The target is glucose-6-phosphate isomerase from Clostridia: MILGKHFTLEASGLLTFAGGVLAPEPDIRRLADVLPVLYADVPPSDRPLYYMYRGVCLEKDRELYQQHDIRYDITVLLPGTIGKEYIKTVGHFHPLKPHSSETYPEYYEVLDGEAIYLLQKNNRSGEVEEIMAVEAKKGDKVFIPPAYGHVTINPGSQPLVMANLIESHFSSLYGPFREKRGAAYYYLEGEDGKGDFVKNTHYQNSVALKMVAAPNLSQPINIVKNKSLYEAFVAEPEAFKILK

The starting binder is a nanobody, numbered sequentially along its chain: EVQLVESGGGVVQPGGSLRLSCAASGFPLRGYEMYWYRQAAGIERELIASIFGEYDKNYVDSVKGRFTISRDNSENTMYLQMNSLRAEDTGLYYCARIIDSSVNPSENISDLPYYWGQGTLVTVSS

A model of the two together, with the target as the first chain:
């Protein structure tokens, strides 16, 4: 991965970037920020859960990213649980593109560790239409299609380092998951220390969770094996026009 | 009961600065996406800035680089720092929160129903 030598993962989960890398201060999501989507009722605290570096690029690539209105973000999810629930992102949906019937998509990759991406499509009443758990490991890419909201879970014992390519100017919608206290399933530590998916009963209907490994998903963009999304975008930015 | 109260509006000369505040009650500001809208005379309200978390901030092009959205969770208050003000920035400024029960991902964000404040007037004139 081209960016693997451009940053160091600290014991805290924070990143330190090498010279020649433009990176912002991280947005820190703390326990208090994720309470509305958690399985358990727990007291708020300043415990950090994940760090988001929005808009990371090499100095030489800054203008390219700006010209295409595309952003590369890096997120570090710490390992562990809140009660029995594995650490996860708050989760969100994307708005419609201007003058379009499609919402903005997003492309993820795992840089280190392992991830489960919950992809959820809702009907117009806010009930679940489809939900899929995508298991991803280092080097895997996961495309978030239009209409799907997503939650990322760190099921492992080490920090998850992931990145995404996304249109750089829209605001995400957090209400659908907040209203229902998360996605249609929670991922909880089970009896044997293995994760188990547990239904979220704030959704009225019962839609079965589909499990998929990331390599088994079709990709909307032909990316050379072993290239990062960063490298693929820089090499052929027009191929990522679907992110718009 | 969700309530949003804006303050800090006033009369300022072009090139000046103002800081607007939005005091929230009835919900913890932490964990909610929040919005600033403005409405000039004869024009529909327009979204100008949004915030979620500490750094997930977005702005329309006309204010980018001049306005900064922020929040203070301990005071349950959101802010809009407005610098390099122009005559076209004149209008009624609202803070807003989406009504969660009505959120539909397939709708335009500006068409969603919101809780609104009463607004604070900003006049940029010599």
């Amino acid at each position: 991965m081209i960016l693997g030598k451009h940053f160091t993962l600290e014991a805290s989960g924070l990143l330190t970037f090498a010279g020649g890398v433009l990176a912002p201060e991280p947005d820190i999501r703390r326990l208090a920020d994720v309470l509305p989507v958690l399985y358990a009722d727990v007291p708020p605290s300043d415990r950090p859960l994940y760090y988001m570096y929005r808009g990371v690029c090499l100095e030489k690539d800054r203008e390219l990213y700006q010209q295409h209105d595309i952003r590369y973000d890096i997120t570090v999810l710490l390992p562990g649980t809140i009660g029995k629930e594995y650490i996860k992102t708050v989760g969100h949906f994307h708005p419609l593109k201007p003058h379009s019937s499609e919402t903005y998509p997003e492309y993820y990759e795992v840089l280190d560790g392992e991830a489960i991406y919950l992809l959820q499509k809702n009907n117009r009443s806010g009930e679940v239409e489809e939900i899929m758990a995508v298991e991803a490991k280092k080097g895997d890419k996961v495309f978030i299609p239009p209409a799907y909201g997503h939650v990322t879970i760190n099921p492992g014992s080490q920090p998850l380092v992931m990145a995404n390519l996304i249109e750089s100017h829209f605001s995400s919608l957090y209400g659908p998951f907040r209203e229902k206290r998360g996605a249609a399933y929670y991922y909880l530590e089970g009896e044997d220390g293995k994760g188990d998916f547990v239904k979220n009963t704030h959704y009225q209907n019962s839609v079965a969770l589909k499990m998929v490994a990331a390599p088994n998903l079709s990709q909307p963009i032909n990316i050379v094996k072993n290239k990062s999304l960063y490298e693929a975008f820089v090499a052929e930015p027009e191929a990522f026009k679907i992110l718009k | 009961e969700v309530q949003l109260v804006e303050s800090g509006g006033g009369v300022v000369q072009p090139g000046g600065s103002l800081r607007l505040s939005c005091a929230a009650s009835g919900f913890p500001l932490r964990g909610y996406e929040m919005y600033w809208y403005r409405q000039a005379a004869g024009i529909e309200r327009e979204l100008i800035a949004s915030i979620f978390g500490e750094y997930d901030k977005n702005y329309v092009d006309s204010v980018k680089g001049r306005f900064t959205i922020s929040r203070d969770n301990s005071e349950n208050t959101m802010y809009l720092q407005m610098n390099s003000l122009r005559a076209e920035d004149t209008g009624l400024y609202y803070c807003a929160r989406i009504i969660d029960s009505s959120v539909n991902p397939s709708e335009n964000i500006s068409d969603l129903p919101y809780y609104w404040g009463q607004g604070t007037l900003v006049t940029v004139s010599s």

All structures and changes in binding described here are computed predictions, not measurements.

The R30Q/Y32R change in CDR1 seems to hurt predicted binding severely. In the starting binder, Arg30 forms a salt bridge with target Asp33, and Tyr32 lies against target Arg178. The mutant cannot be placed reliably, but glutamine would forfeit the charge pair and the new arginine could repel Arg178. The starting sequence remains the working design.

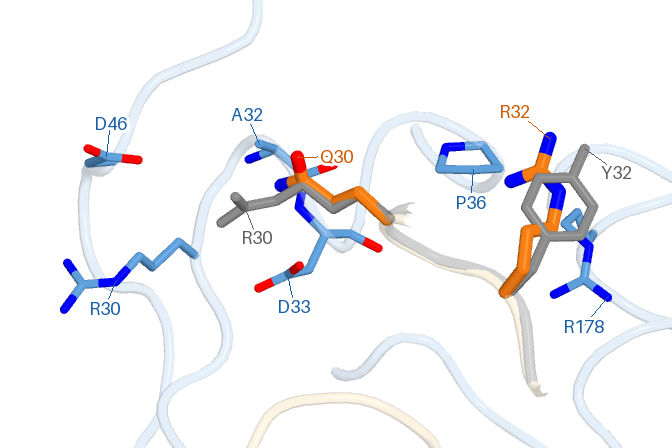
R30Q and Y32R overlaid on the earlier pose near target Ala32, Asp33 and Arg178, with old side chains gray, new ones orange and target residues blue. Throughout, dashed lines are the polar contacts of just the one model drawn; a bond that most other predictions lack is treated as absent in the text.

The predicted affinity of the G31D/F52E mutant, set against the working design, comes out far behind. Binder Gly31 normally hydrogen-bonds through its backbone to target Arg178, while Phe52 rests on target Arg29 and Tyr174. No dependable structure emerges; crowding at the glycine position and burial of a charge at 52 are both plausible causes.

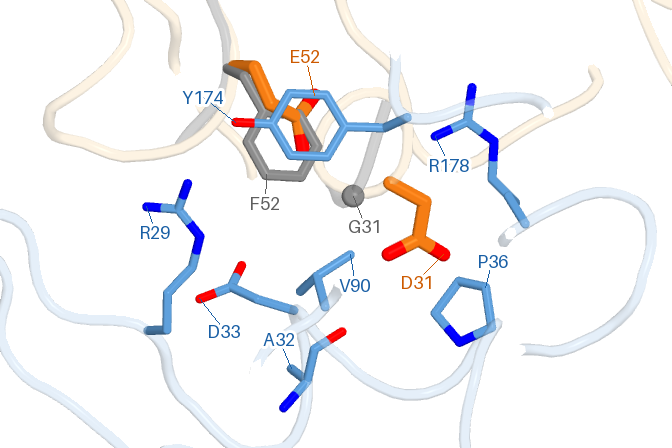
G31D and F52E overlaid on the earlier pose, with target Arg29, Tyr174 and Arg178.

The thing to know about S106Y/N108P is that it strengthens the modelled interaction. Both original CDR3 residues only graze target Leu96. Tyr106 now hydrogen-bonds to the backbone of target Asn122 and lies along target Arg124, while Pro108 settles against Leu96 and may stiffen the loop. Both substitutions enter the working design.

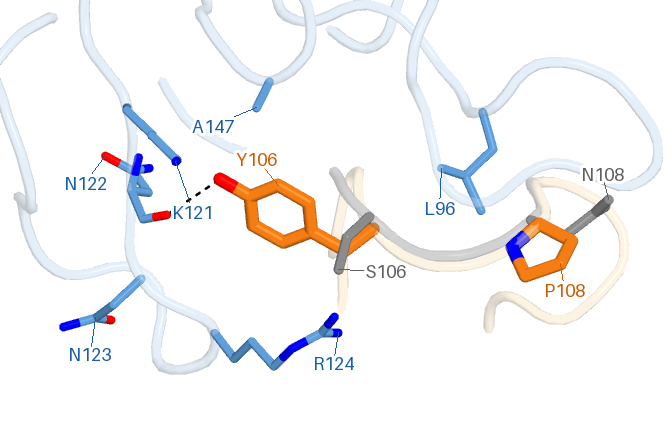
S106Y and N108P with target Leu96, Asn122 and Arg124.

The G31K/Y106W change appears to cost a great deal of predicted affinity, and the mutant's position on the target is uncertain. Lysine would bring a positive charge to where binder Gly31 meets target Arg178. Tryptophan is bulkier than tyrosine and lacks its hydroxyl, so the bond to target Asn122 may also suffer.

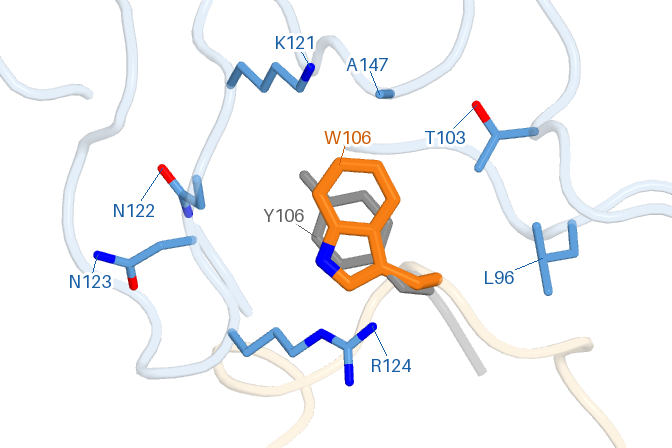
Y106W with target Asn122, Arg124 and Ala147.

Against the working design, the computed affinity of Y55N/Y106R falls far short. Binder Tyr55 ordinarily covers target Pro26 and Asp27, and Tyr106 contacts target Arg124. The new contacts cannot be assigned with confidence, although an arginine at 106 could be repelled by Arg124.

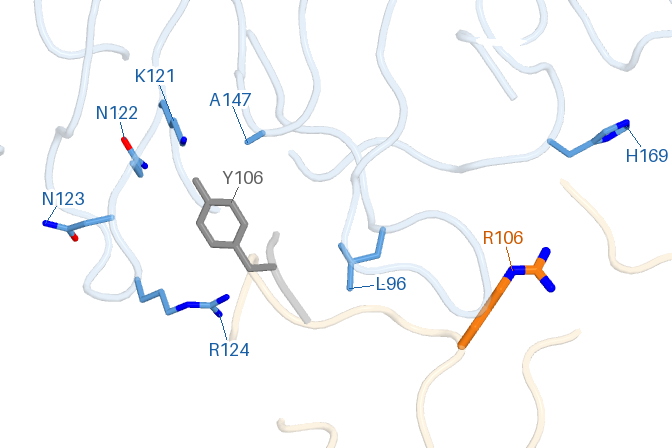
Y106R overlaid on the earlier pose, with target Lys121, Asn122 and Arg124.

The main point about Y32F/D100L is that it greatly weakens the predicted interaction. Both original residues engage target Arg178, Tyr32 by packing and Asp100 by a salt bridge. There is no trustworthy model of the mutant complex. Leucine cannot supply the charge pair, but loss of the tyrosine hydroxyl may matter too.

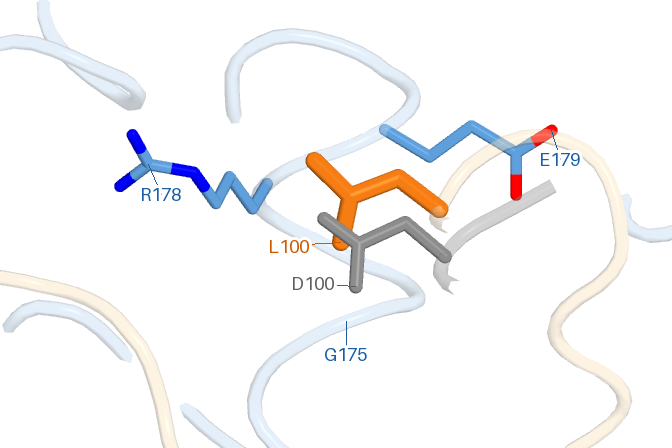
D100L with target Gly175, Arg178 and Glu179.

The F52I/E54R change in CDR2 seems to hurt predicted binding. Ile52 keeps the contact with target Tyr174 but trades target Arg29 for Ser171 and Ser172. Binder Arg54 makes a backbone hydrogen bond to target Asp27, which the glutamate only brushed, and binder Ser101 reaches target Glu179. These contacts do not readily explain the decline.

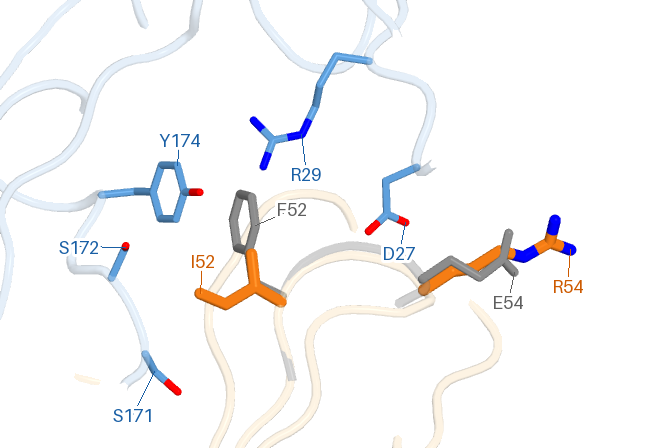
F52I and E54R with target Asp27, Arg29, Ser171, Ser172 and Tyr174.

The modelled affinity of R30N/Y32H trails the working design by a wide margin. His32 still lies against target Arg178, but the short, neutral Asn30 loses the salt bridge to target Asp33 and scarcely reaches target Ala32. Binder Asp56 also loses its packing with target Arg54, and binder Asn58 its bond to target Ser171, suggesting a disturbance that spreads beyond CDR1.

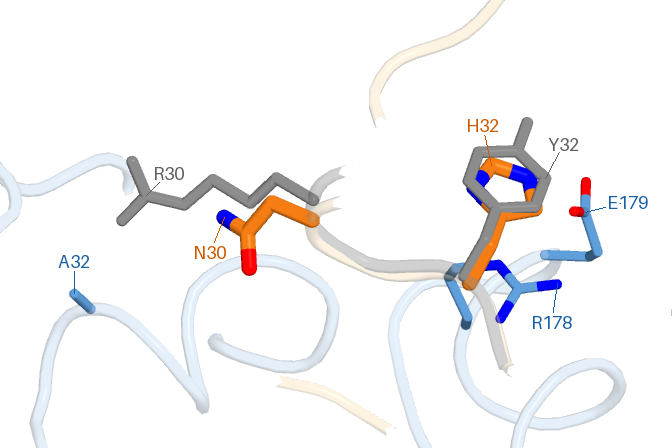
R30N and Y32H with target Ala32, Arg178 and Glu179, the old binder overlaid on the new pose.

What matters about D56V/V103W is that it sharply weakens the computed interaction. Binder Asp56 pairs with target Arg54, and Val103 fits against target Leu173 and Pro176. The mutant has no well-defined binding mode. Valine would remove the salt bridge, and tryptophan may be too large for the space at 103.

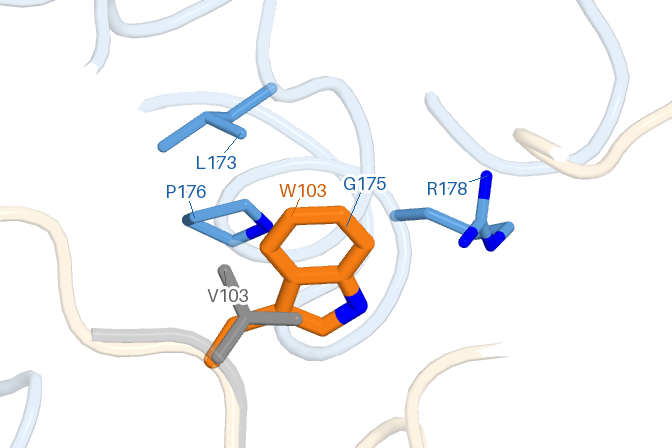
V103W with target Leu173, Gly175, Pro176 and Arg178.

The E33D/E54D change appears to lower predicted affinity. Each binder side chain keeps its charge but becomes one carbon shorter. Residue 33 still touches target Tyr174, yet loses both its bond to that residue's backbone and its salt bridge with target Arg178, probably for lack of reach. Residue 54 gives up its marginal contact with target Asp27, and binder Asn58 no longer bonds to target Ser171.

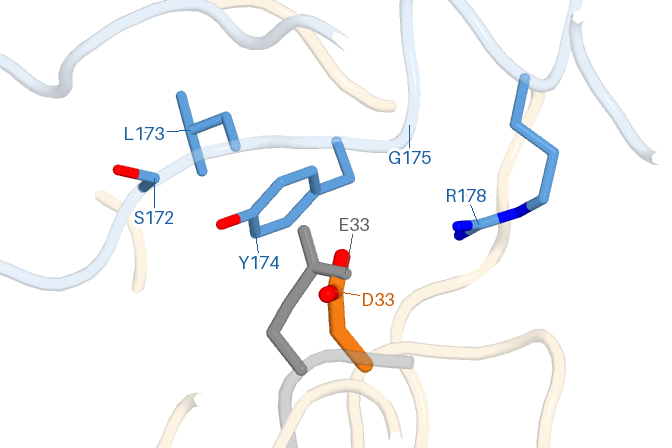
E33D with target Tyr174, Gly175 and Arg178.

The predicted affinity of the F52M/Y55S mutant, set against the working design, comes out far ahead. Met52 retains target Tyr174 while releasing target Arg29. Ser55 gives up the tyrosine's packing against target Pro26 and Asp27, keeps the backbone bond to Asp27 and adds a further hydrogen bond to it. A small hydroxyl group may suit this acidic residue, and flexible methionine may fit more easily than a rigid ring. Their contributions cannot be separated, and both are carried forward.

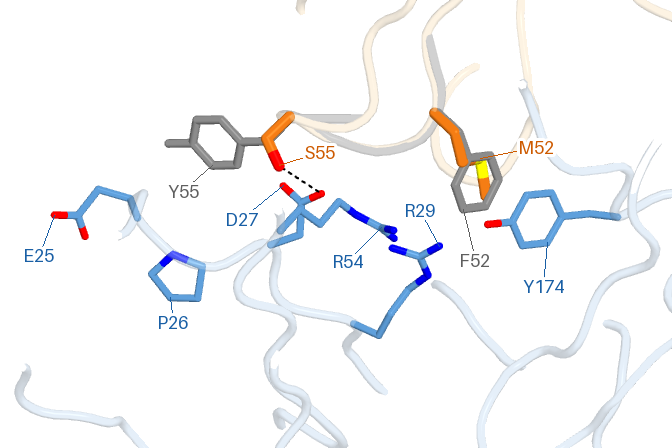
F52M and Y55S with target Pro26, Asp27, Arg29 and Tyr174.

The thing to know about E54S/N58H is that it weakens the modelled interaction. Ser54 keeps a backbone bond to target Asp27 and adds another hydrogen bond there. His58 lies against target His169, Phe170 and Ser171 and preserves the bond to the Phe170 backbone, but loses the asparagine's bond to Ser171. That loss, with reduced packing of binder Arg30 against target Asp33, may outweigh the gains.

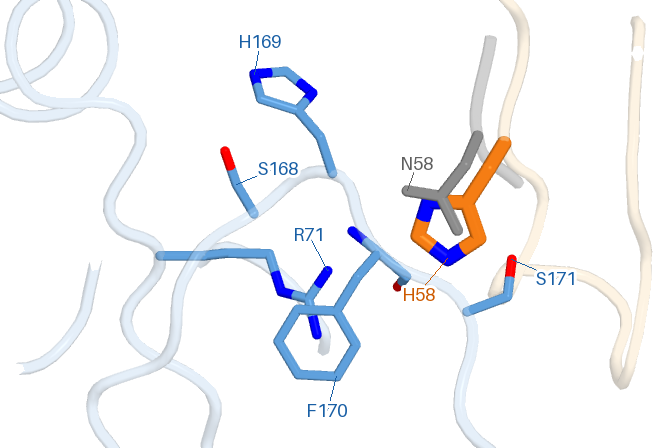
N58H with target His169, Phe170 and Ser171.

The E54S/L112Y change seems to hurt computed binding. Ser54 again adds a bond to target Asp27, and Tyr112 reaches target Leu173 where leucine had no stable partner. Binder Pro105, however, parts from target Phe93, so the new CDR3 contact may come at the expense of an existing one.

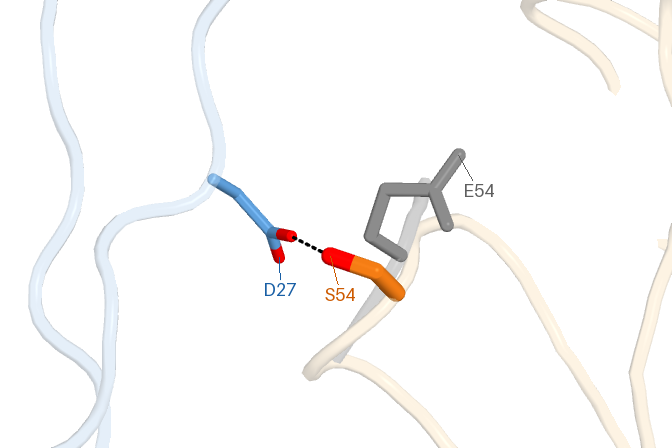
E54S with target Asp27.

In predicted affinity, Y32D/E54Y ends up far behind the working design. Binder Asp32 replaces ring packing with a salt bridge to target Arg178, while Tyr54 loses the backbone bond to target Asp27. CDR3 also rearranges: binder Arg97 approaches the like-charged Arg178, Asp100 and Val103 lose packing with target Gly175 and Leu173, and Tyr106 shifts from target Arg124 toward Asn122 and Ala147. The new salt bridge apparently cannot compensate.

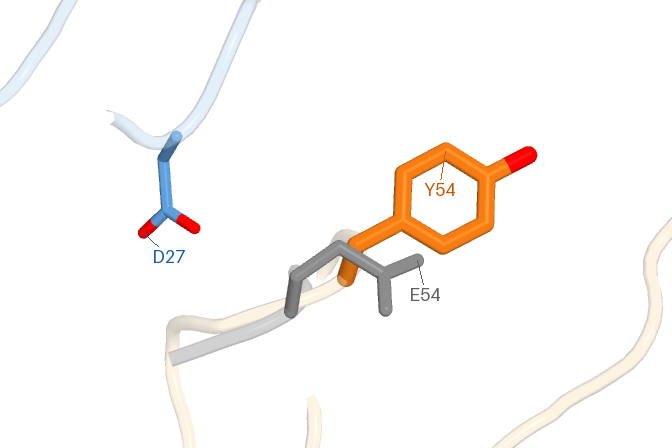
E54Y with target Asp27.

The main point about E107L/L112Y is that it leaves the predicted interaction about where it was. Binder residue 107 only skims target Leu96 in either form. Tyr112 again meets target Leu173 as Pro105 leaves target Phe93, and Tyr106 loses contacts with target Asn122 and Ala147. Gains and losses may cancel, and neither substitution is kept.

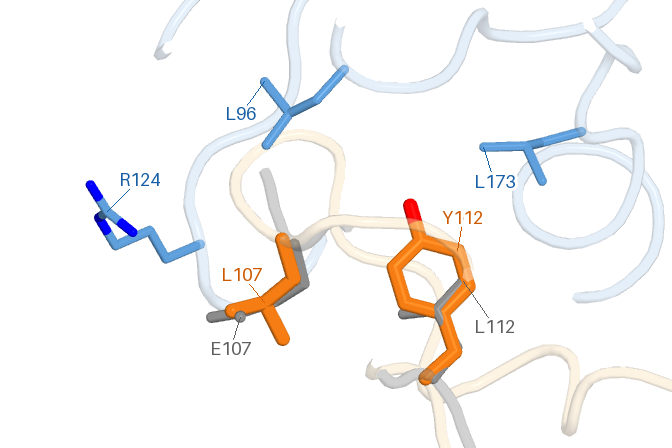
E107L and L112Y with target Leu96, Arg124 and Leu173.

The N58D/P105I change seems to help predicted binding. Where proline touched only target Phe93, Ile105 also reaches Ala147 and Leu173, plausibly filling this nonpolar patch more completely. Asp58 exchanges bonds to target Phe170 and Ser171 for a hydrogen bond and packing with His169. Binder Tyr35 takes over from Ser50 in bonding to Ser171, and binder Val103 lets go of Leu173. Both substitutions join the working design.

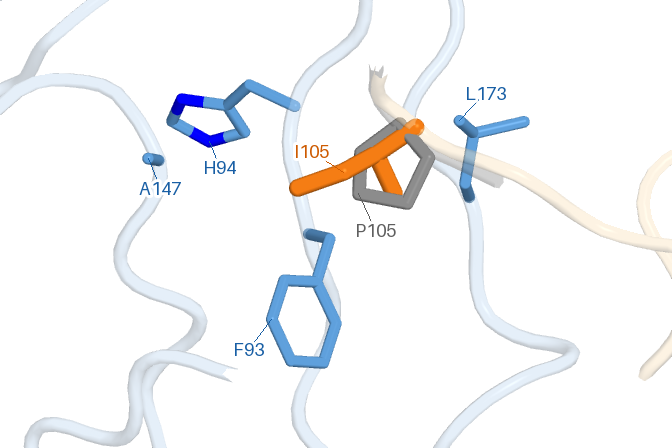
P105I with target Phe93, His94, Ala147 and Leu173.

The computed affinity of the S50T/E107F mutant, set against the working design, comes out far behind. Thr50 hydrogen-bonds to target Ser171, which the serine only brushed, while Phe107 loses the glutamate's slight contact with target Leu96. Binder Tyr35 loses its own bond to Ser171, Glu54 its backbone bond to target Asp27, and Asp58 its packing with target His169. The branched threonine may displace its neighbours, although it is not tested alone.

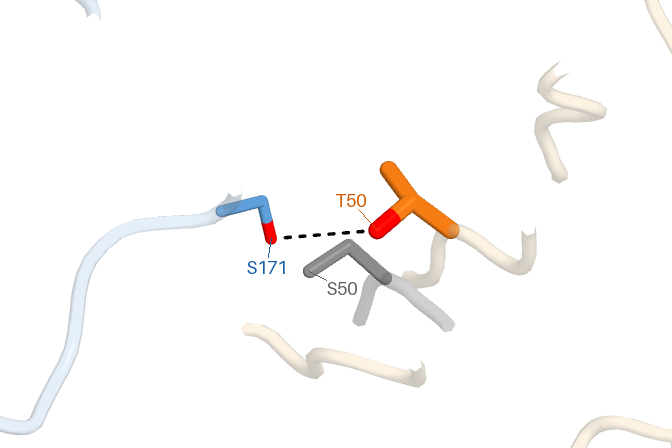
S50T with target Ser171.

The best design overall carries F52M, Y55S, N58D, P105I, S106Y and N108P. It has a confidently modelled interface and is predicted to bind far better than the starting nanobody.

Its sequence is: EVQLVESGGGVVQPGGSLRLSCAASGFPLRGYEMYWYRQAAGIERELIASIMGESDKDYVDSVKGRFTISRDNSENTMYLQMNSLRAEDTGLYYCARIIDSSVNIYEPISDLPYYWGQGTLVTVSS

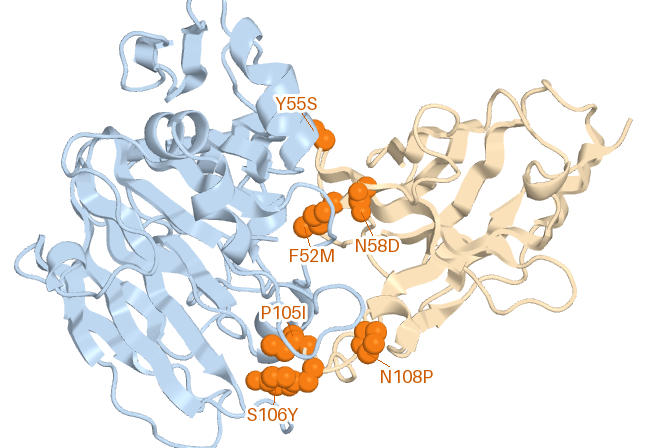
The whole final complex, with the target pale blue, the binder pale orange and the side chains that differ from the start as orange spheres.

The predictions favor a binder that surrounds target Arg178 with Gly31, Tyr32, Glu33 and Asp100, combining a backbone hydrogen bond, an aromatic ring and acids long enough to reach. They also favor Arg30 opposite target Asp33 and Asp56 beside target Arg54. Elsewhere in CDR2, the preferred combination is a flexible, nonpolar Met52 on target Tyr174, a small, polar Ser55 at target Asp27, and Asp58 at target His169, with Ser50 leaving target Ser171 to binder Tyr35. CDR3 does best with nonpolar and aromatic side chains: Val103 on target Pro176, Ile105 among target Phe93, Ala147 and Leu173, Tyr106 at target Asn122 and Arg124, Pro108 on target Leu96, and Ile109 on target Leu173.

Because substitutions come in pairs, each single-position preference is an inference. The predictions disfavor mutants that neutralize the binder's salt-bridging residues, shorten Glu33, put a charge at binder positions 31, 32, 52 or 106, or place tryptophan at 103 or 106. Every mutant that replaces binder Glu54 also fares worse, despite that residue's closeness to the like-charged target Asp27. An added hydrogen bond or salt bridge is no assurance of better predicted binding when established contacts are lost along with it.